# Minibinder design review: bacterial large ribosomal subunit protein uL18

Target sequence: MSTRLIKKNRSKKKLDYDQHVVVVYRSNKNIVAQLIEPKTKKTLATANSYQEKGTKIERSTKVGLKMADIIKKKKITKVLFDRNGYLYHGRVKALAESIRENNVNI

Starting binder: QDDREERIRRWAEEVFQEALEKGGGDPAEAFRAAFERFQEYDDDPDDEDIFISALIRLQDKLEQ

A model of the two together, with the target as the first chain:
């Protein structure tokens, strides 16, 4: 079968951040956070919920805890939160608040 | 539906492996690069769910 995905070749302006960014990716069962270096846009670290136990909210909080630990070990004190188009509630909010509660300015 | 899901998973694997090779073998960078490729071509939430789920599994496998 020759099914072509509809190409959505949108012109997307890249945002220049002066700060490190935590971006989230969410699937129905999991959530992922990635730490992005400013300027170079390299992914410095990742944390996900794949092997975490608990409710979806509890697992998202654990992802935030893991990300906060990584951020602190890298001596980063402030990050911007990129919700990646998701609403700031539920699992996305739990992840971000977990980072904030663990002494990272987000 | 099942056939589409399998094609999305295969697409995720192909793009992830390509990104690993071009990025020097870093799974975290490959994850991000692969998802950026997905977003250029597809914005269907169901496809996104499948694609991200596949990337999570691929990344976890390498980090064991």
């Amino acid at each position: 079968m020759s099914t072509r995905l509809i190409k959505k070749n949108r012109s997307k302006k890249k945002l220049d951040y002066d700060q490190h960014v935590v971006v989230v990716y969410r699937s129905n069962k999991n959530i992922v956070a990635q730490l992005i270096e400013p300027k170079t846009k390299k992914t410095l670290a990742t944390a996900n919920s794949y092997q975490e136990k608990g409710t979806k909210i509890e697992r998202s909080t654990k992802v935030g805890l893991k990300m906060a630990d990584i951020i602190k070990k890298k001596k980063i004190t402030k990050v911007l939160f990129d919700r990646n188009g998701y609403l700031y509630h539920g699992r996305v909010k739990a992840l971000a608040e977990s980072i904030r509660e663990n002494n990272v300015n987000i | 539906q099942d056939d589409r899901e399998e094609r999305i998973r295969r697409w995720a694997e192909e793009v992830f492996q390509e990104a690993l090779e071009k990025g020097g073998g870093d799974p975290a960078e490959a994850f991000r690069a692969a998802f950026e490729r997905f977003q250029e071509y597809d914005d269907d939430p169901d496809d996104e769910d499948i694609f991200i789920s596949a990337l999570i599994r691929l990344q976890d496998k390498l980090e064991q």

All structures and outcomes here were computed rather than measured, so every verdict on binding rests on a prediction of the interface.

## Contacts from binder helices 2 and 3

Trial 1, R32Y/Q39D, was a large predicted regression from the starting design. Binder R32 had lain against target I36 and hydrogen-bonded to the backbone of target K41, while binder Q39 only grazed the target. The variant could not be placed reliably. Tyrosine lacks arginine's flexible, charged reach, which may have mattered, but the substitutions were not separated.

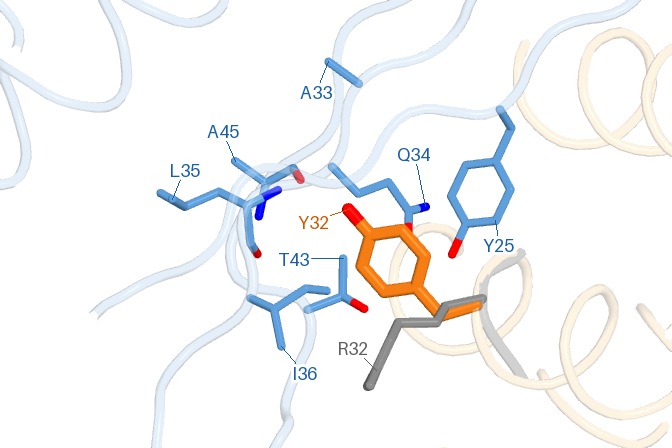
R32Y laid onto the earlier pose near target Y25, Q34, I36 and T43, with the old side chain gray, the new one orange and target residues blue. Each close-up shows one of several predicted models, with close polar atoms joined by dashes; the text counts only contacts that most of the models share.

In trial 2, R7F/E48Y was predicted to reduce affinity. Binder R7 had no lasting target contact, whereas E48 had hydrogen-bonded to target Y86. The new binding mode was uncertain, leaving the cause unresolved.

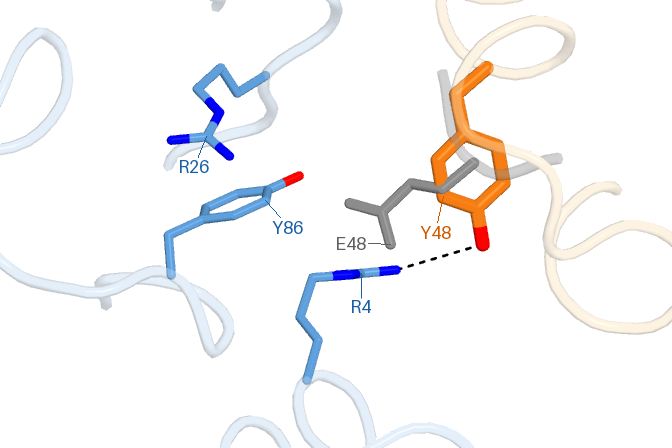
E48Y beside target R4, R26 and Y86.

With S53D/Q59E in trial 3, predicted affinity increased. Both helix 3 positions had made only glancing contact. D53 now hydrogen-bonded to target S27 and N30 and lay against target K29, a plausible setting for a negative charge. E59 hydrogen-bonded to target Q34 and T46. Although binder E48 lost its bond to target Y86, this variant became the working design.

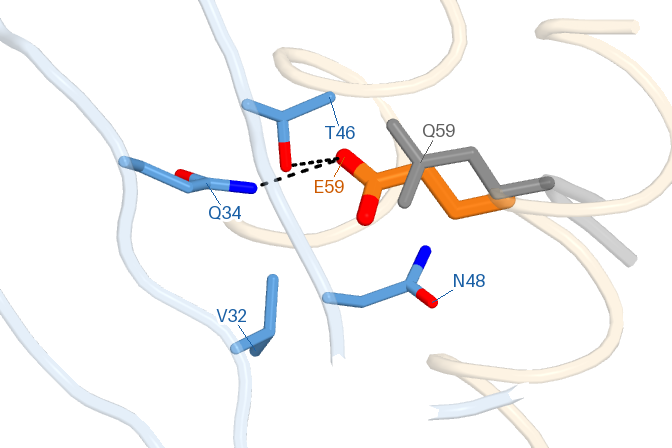
Q59E among target V32, Q34, T46 and N48.

## Binder position 32 and the target's N28 loop

In trial 4, the modelled binding of R32W/D49S fell far below the working design's. Binder R32 had been hydrogen-bonding to target T43 and the K41 backbone, and D49 to both the side chain and backbone of target N28. With both replaced, no dependable pose emerged, and neither substitution could be singled out.

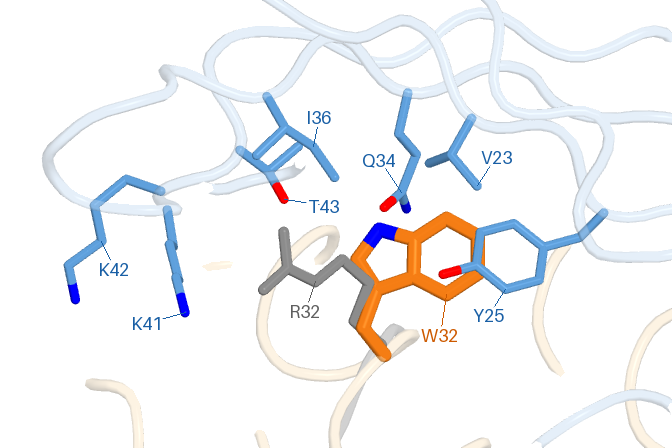
R32W laid onto the earlier pose near target Y25, Q34, I36 and K41.

Trial 5, E29T/D49S, was also a large predicted regression. Binder E29, on helix 2, had rested against target K42 and T43 and bonded to the T43 backbone. Shortening both acidic side chains and removing their charges left the complex without a trustworthy model, so which contacts survived was unknown.

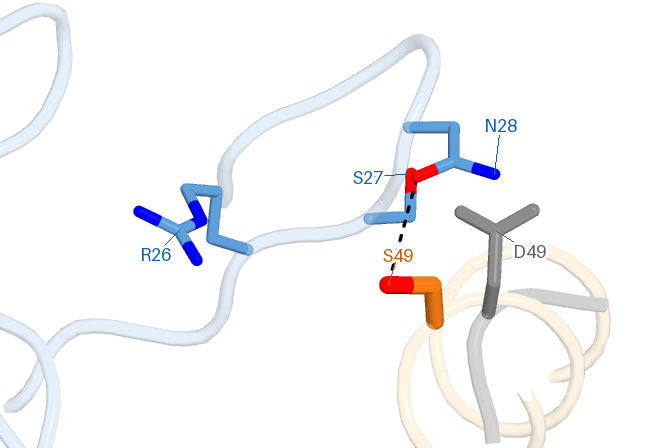
D49S beside target R26, S27 and N28.

In trial 6, E13R/R32W was predicted to reduce affinity sharply, again with no reliable placement. Binder E13, on helix 1, had made no consistent target contact, so R32W was the likelier cause. A rigid indole probably could not reproduce arginine's polar contacts.

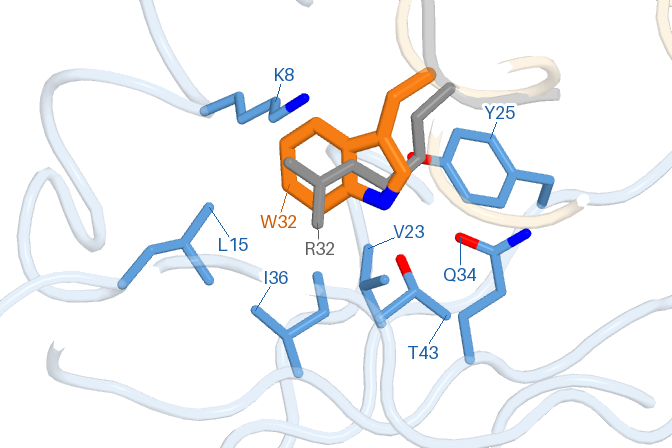
R32W laid onto the earlier pose near target V23, Y25, I36 and T43.

## Binder position 39 and its surroundings

With Q39L/D44N in trial 7, predicted affinity was maintained. Neither position, one on helix 2 and one in the following loop, engaged the target steadily before or after. The working design was unchanged.

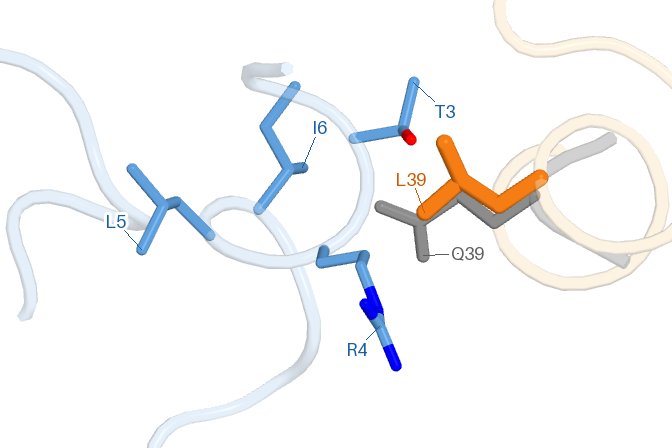
Q39L with target T3, R4, L5 and I6.

In trial 8, Q39R/I56V outperformed the working design in predicted binding and replaced it. R39 hydrogen-bonded to the side chain and backbone of target N84, plausibly through a reach and donor capacity that glutamine and leucine lacked. The smaller V56 kept contact with target N30 and N48, gave up I31 and V32, and picked up Y50. Binder E48 also regained its bond to target Y86. Either substitution could have contributed.

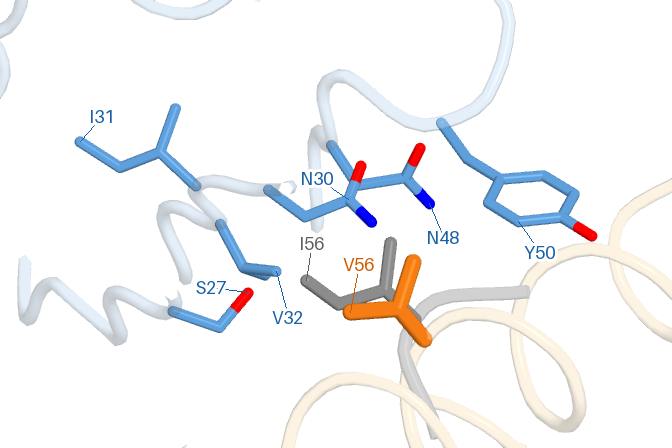
I56V among target N30, I31, V32, N48 and Y50.

## The helix 2 face and neighbouring loops

Trial 9 repeated R32W/D49S on the new working design and was a large predicted regression. The pair again altered the residues bonding to target K41, T43 and N28, and the pose was unresolved despite the presence of binder R39.

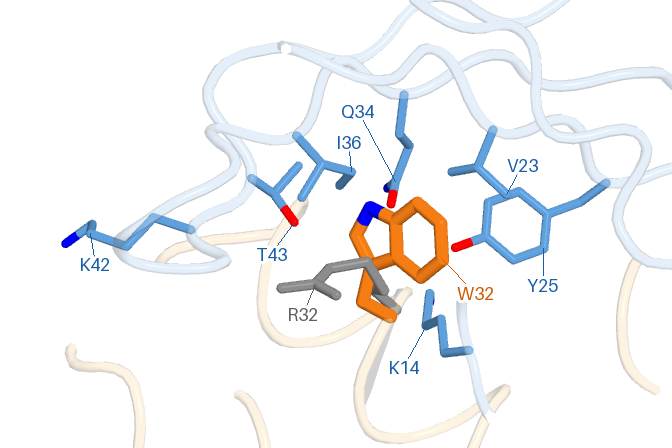
R32W laid onto the earlier pose near target Y25, Q34, I36 and T43.

In trial 10, F35H/D49S was predicted to reduce affinity greatly. Binder F35 had lain against target Y25, and D49 against target S27 and N28. Histidine offers a smaller, more polar ring, but without a credible pose the loss could not be traced to either site.

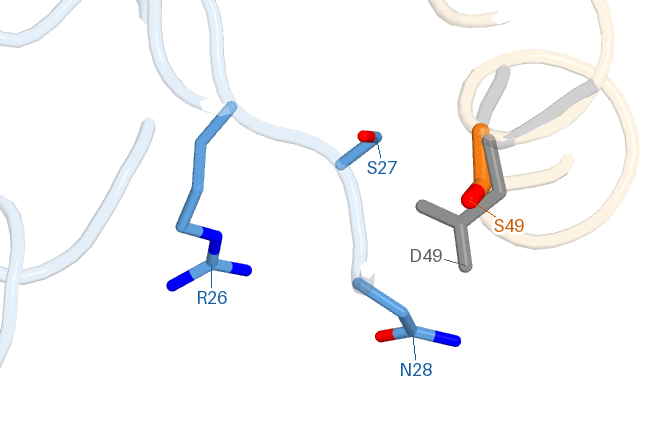
D49S laid onto the earlier pose beside target R26, S27 and N28.

With E29D/R57K in trial 11, predicted affinity held steady, and the pair was not kept. The shorter D29 preserved the bond to the target T43 backbone and added one to its side chain. Binder K57 lay against target Y50 as arginine had.

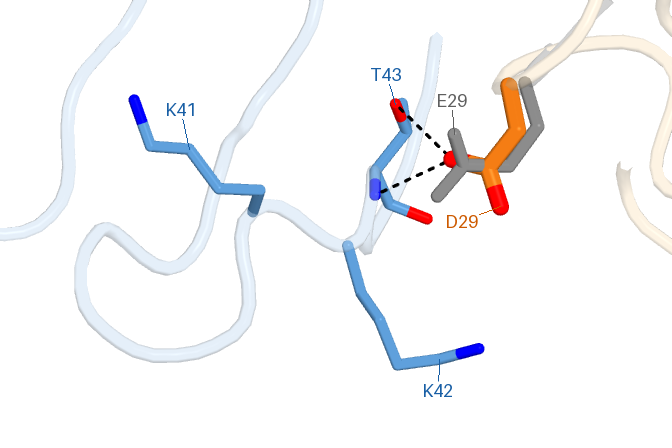
E29D beside target K41, K42 and T43.

In trial 12, R32Q/R39K underperformed the working design in modelled binding. Binder Q32 still bonded to target T43 but lost I36 and the K41 backbone. Binder K39 no longer held target N84, and E29 slipped from target T43. Lysine retained the charge, suggesting that arginine's length and broad guanidinium group made the N84 bonds possible. The two substitutions' costs were not separated.

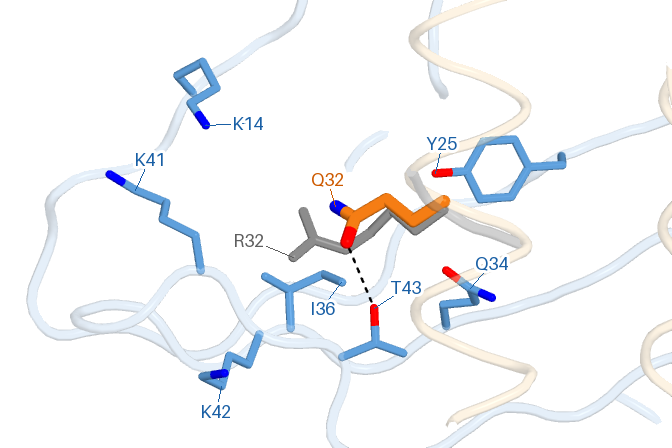
R32Q near target Q34, I36, K41 and T43.

## Helix 3 and the edges of the interface

Trial 13, E40D/V56F, was a large predicted regression. Binder D40 met target K7 and made a backbone hydrogen bond with K8, where glutamate had only brushed them. F56 exchanged target N48 and Y50 for I31 and V32. Meanwhile, binder D53 lost its bond to target S27 and its contact with K29, and binder A28 left target T46. The bulky ring may have disturbed the seating of helix 3, though it was not tested alone.

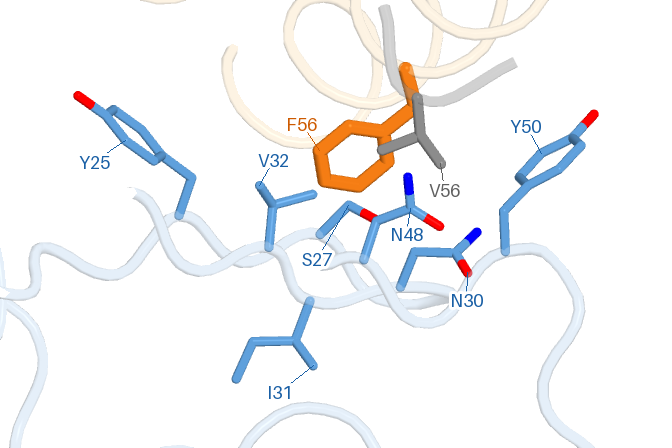
V56F among target N30, I31, V32, N48 and Y50.

In trial 14, E29R/R57K was predicted to be affinity-neutral and was not kept. Binder R29 lost the contact with target T43, while K57 stayed against target Y50. That even a charge reversal was tolerated suggested position 29 contributed little.

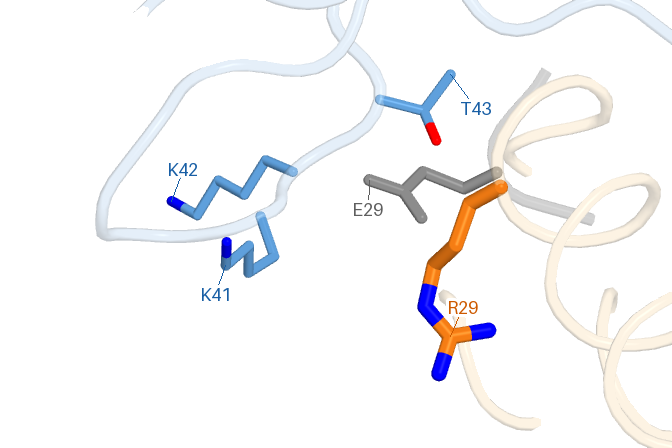
E29R with target K41, K42 and T43.

With E29T/D49S/E59Q/D60I in trial 15, predicted affinity increased, giving a new working design. Binder T29 only skimmed target T43, and R32 lost its bond to that residue. S49 preserved aspartate's hydrogen bonds to target N28, and Q59, restored from the start, kept the bond to target T46. I60 gave up a bond to target Q51 but stayed against Y50, whose ring plausibly suited a nonpolar neighbour.

E29T/D49S had fared badly in trial 5, before Q39R/I56V and without the substitutions at 59 and 60. Its effect therefore seemed to depend on the rest of the binder, in a way the contacts did not explain.

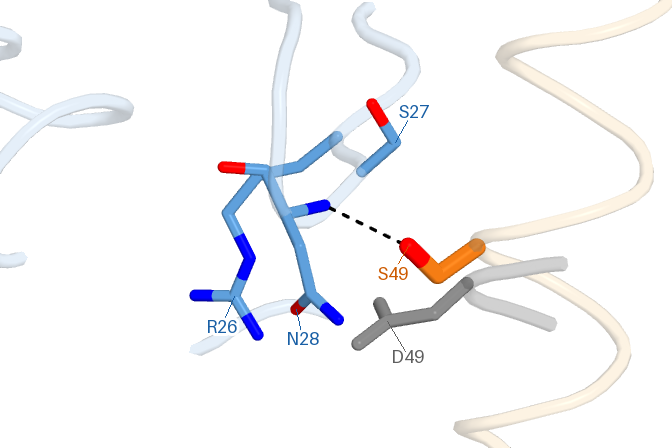
D49S with target R26, S27 and N28.

In trial 16, F35H/Y41A matched the working design in predicted binding and was not adopted. Binder H35 stayed against target Y25, position 41 remained out of steady contact, and binder R39 gained a bond to target Y86. Histidine and S49 coexisted here, so their poor showing in trial 10 also appeared to depend on context.

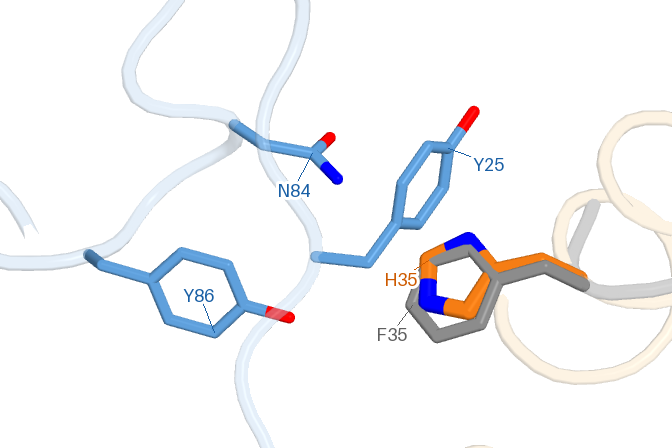
F35H near target Y25, N84 and Y86.

## The final interface

The best design came from trial 15 and carried E29T/Q39R/D49S/S53D/I56V/D60I relative to the start. Its predicted binding was far better than the starting binder's, and its interface was modelled with confidence.

Final binder: QDDREERIRRWAEEVFQEALEKGGGDPATAFRAAFERFREYDDDPDDESIFIDALVRLQIKLEQ

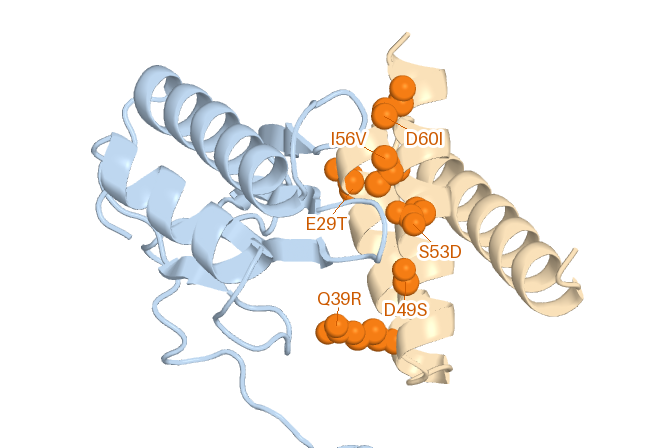
The whole final complex, with the target pale blue, the binder pale orange and side chains that differ from the start as orange spheres.

## What the target wants

On binder helix 2, the predictions favor arginine at 32, reaching target I36 and the K41 backbone, and arginine at 39, bonding to target N84. They also favor a ring at 35, phenylalanine or histidine, against target Y25. Binder A28, with its backbone bond to target Q34, and F31, against target Y25 and V32, were part of the interface but never varied.

On helix 3, they favor glutamate at 48 for target Y86, a short hydrogen-bonding side chain at 49 for target N28, and aspartate at 53 for target S27, K29 and N30. Glutamine or glutamate at 59 served target T46. The nonpolar contacts came from the untested I52 on target Y25 and S27, a compact aliphatic residue at 56, and isoleucine at 60 on target Y50.

The predictions argue against replacing R32, against lysine at 39, and against aromatic residues at 48 or 56, although all this evidence came from paired substitutions. Binder positions 29, 41, 44 and 57 appeared more permissive. Serine at 49 was favored only once the substitutions at 29, 59 and 60 accompanied it, so it should be reassessed in any new background.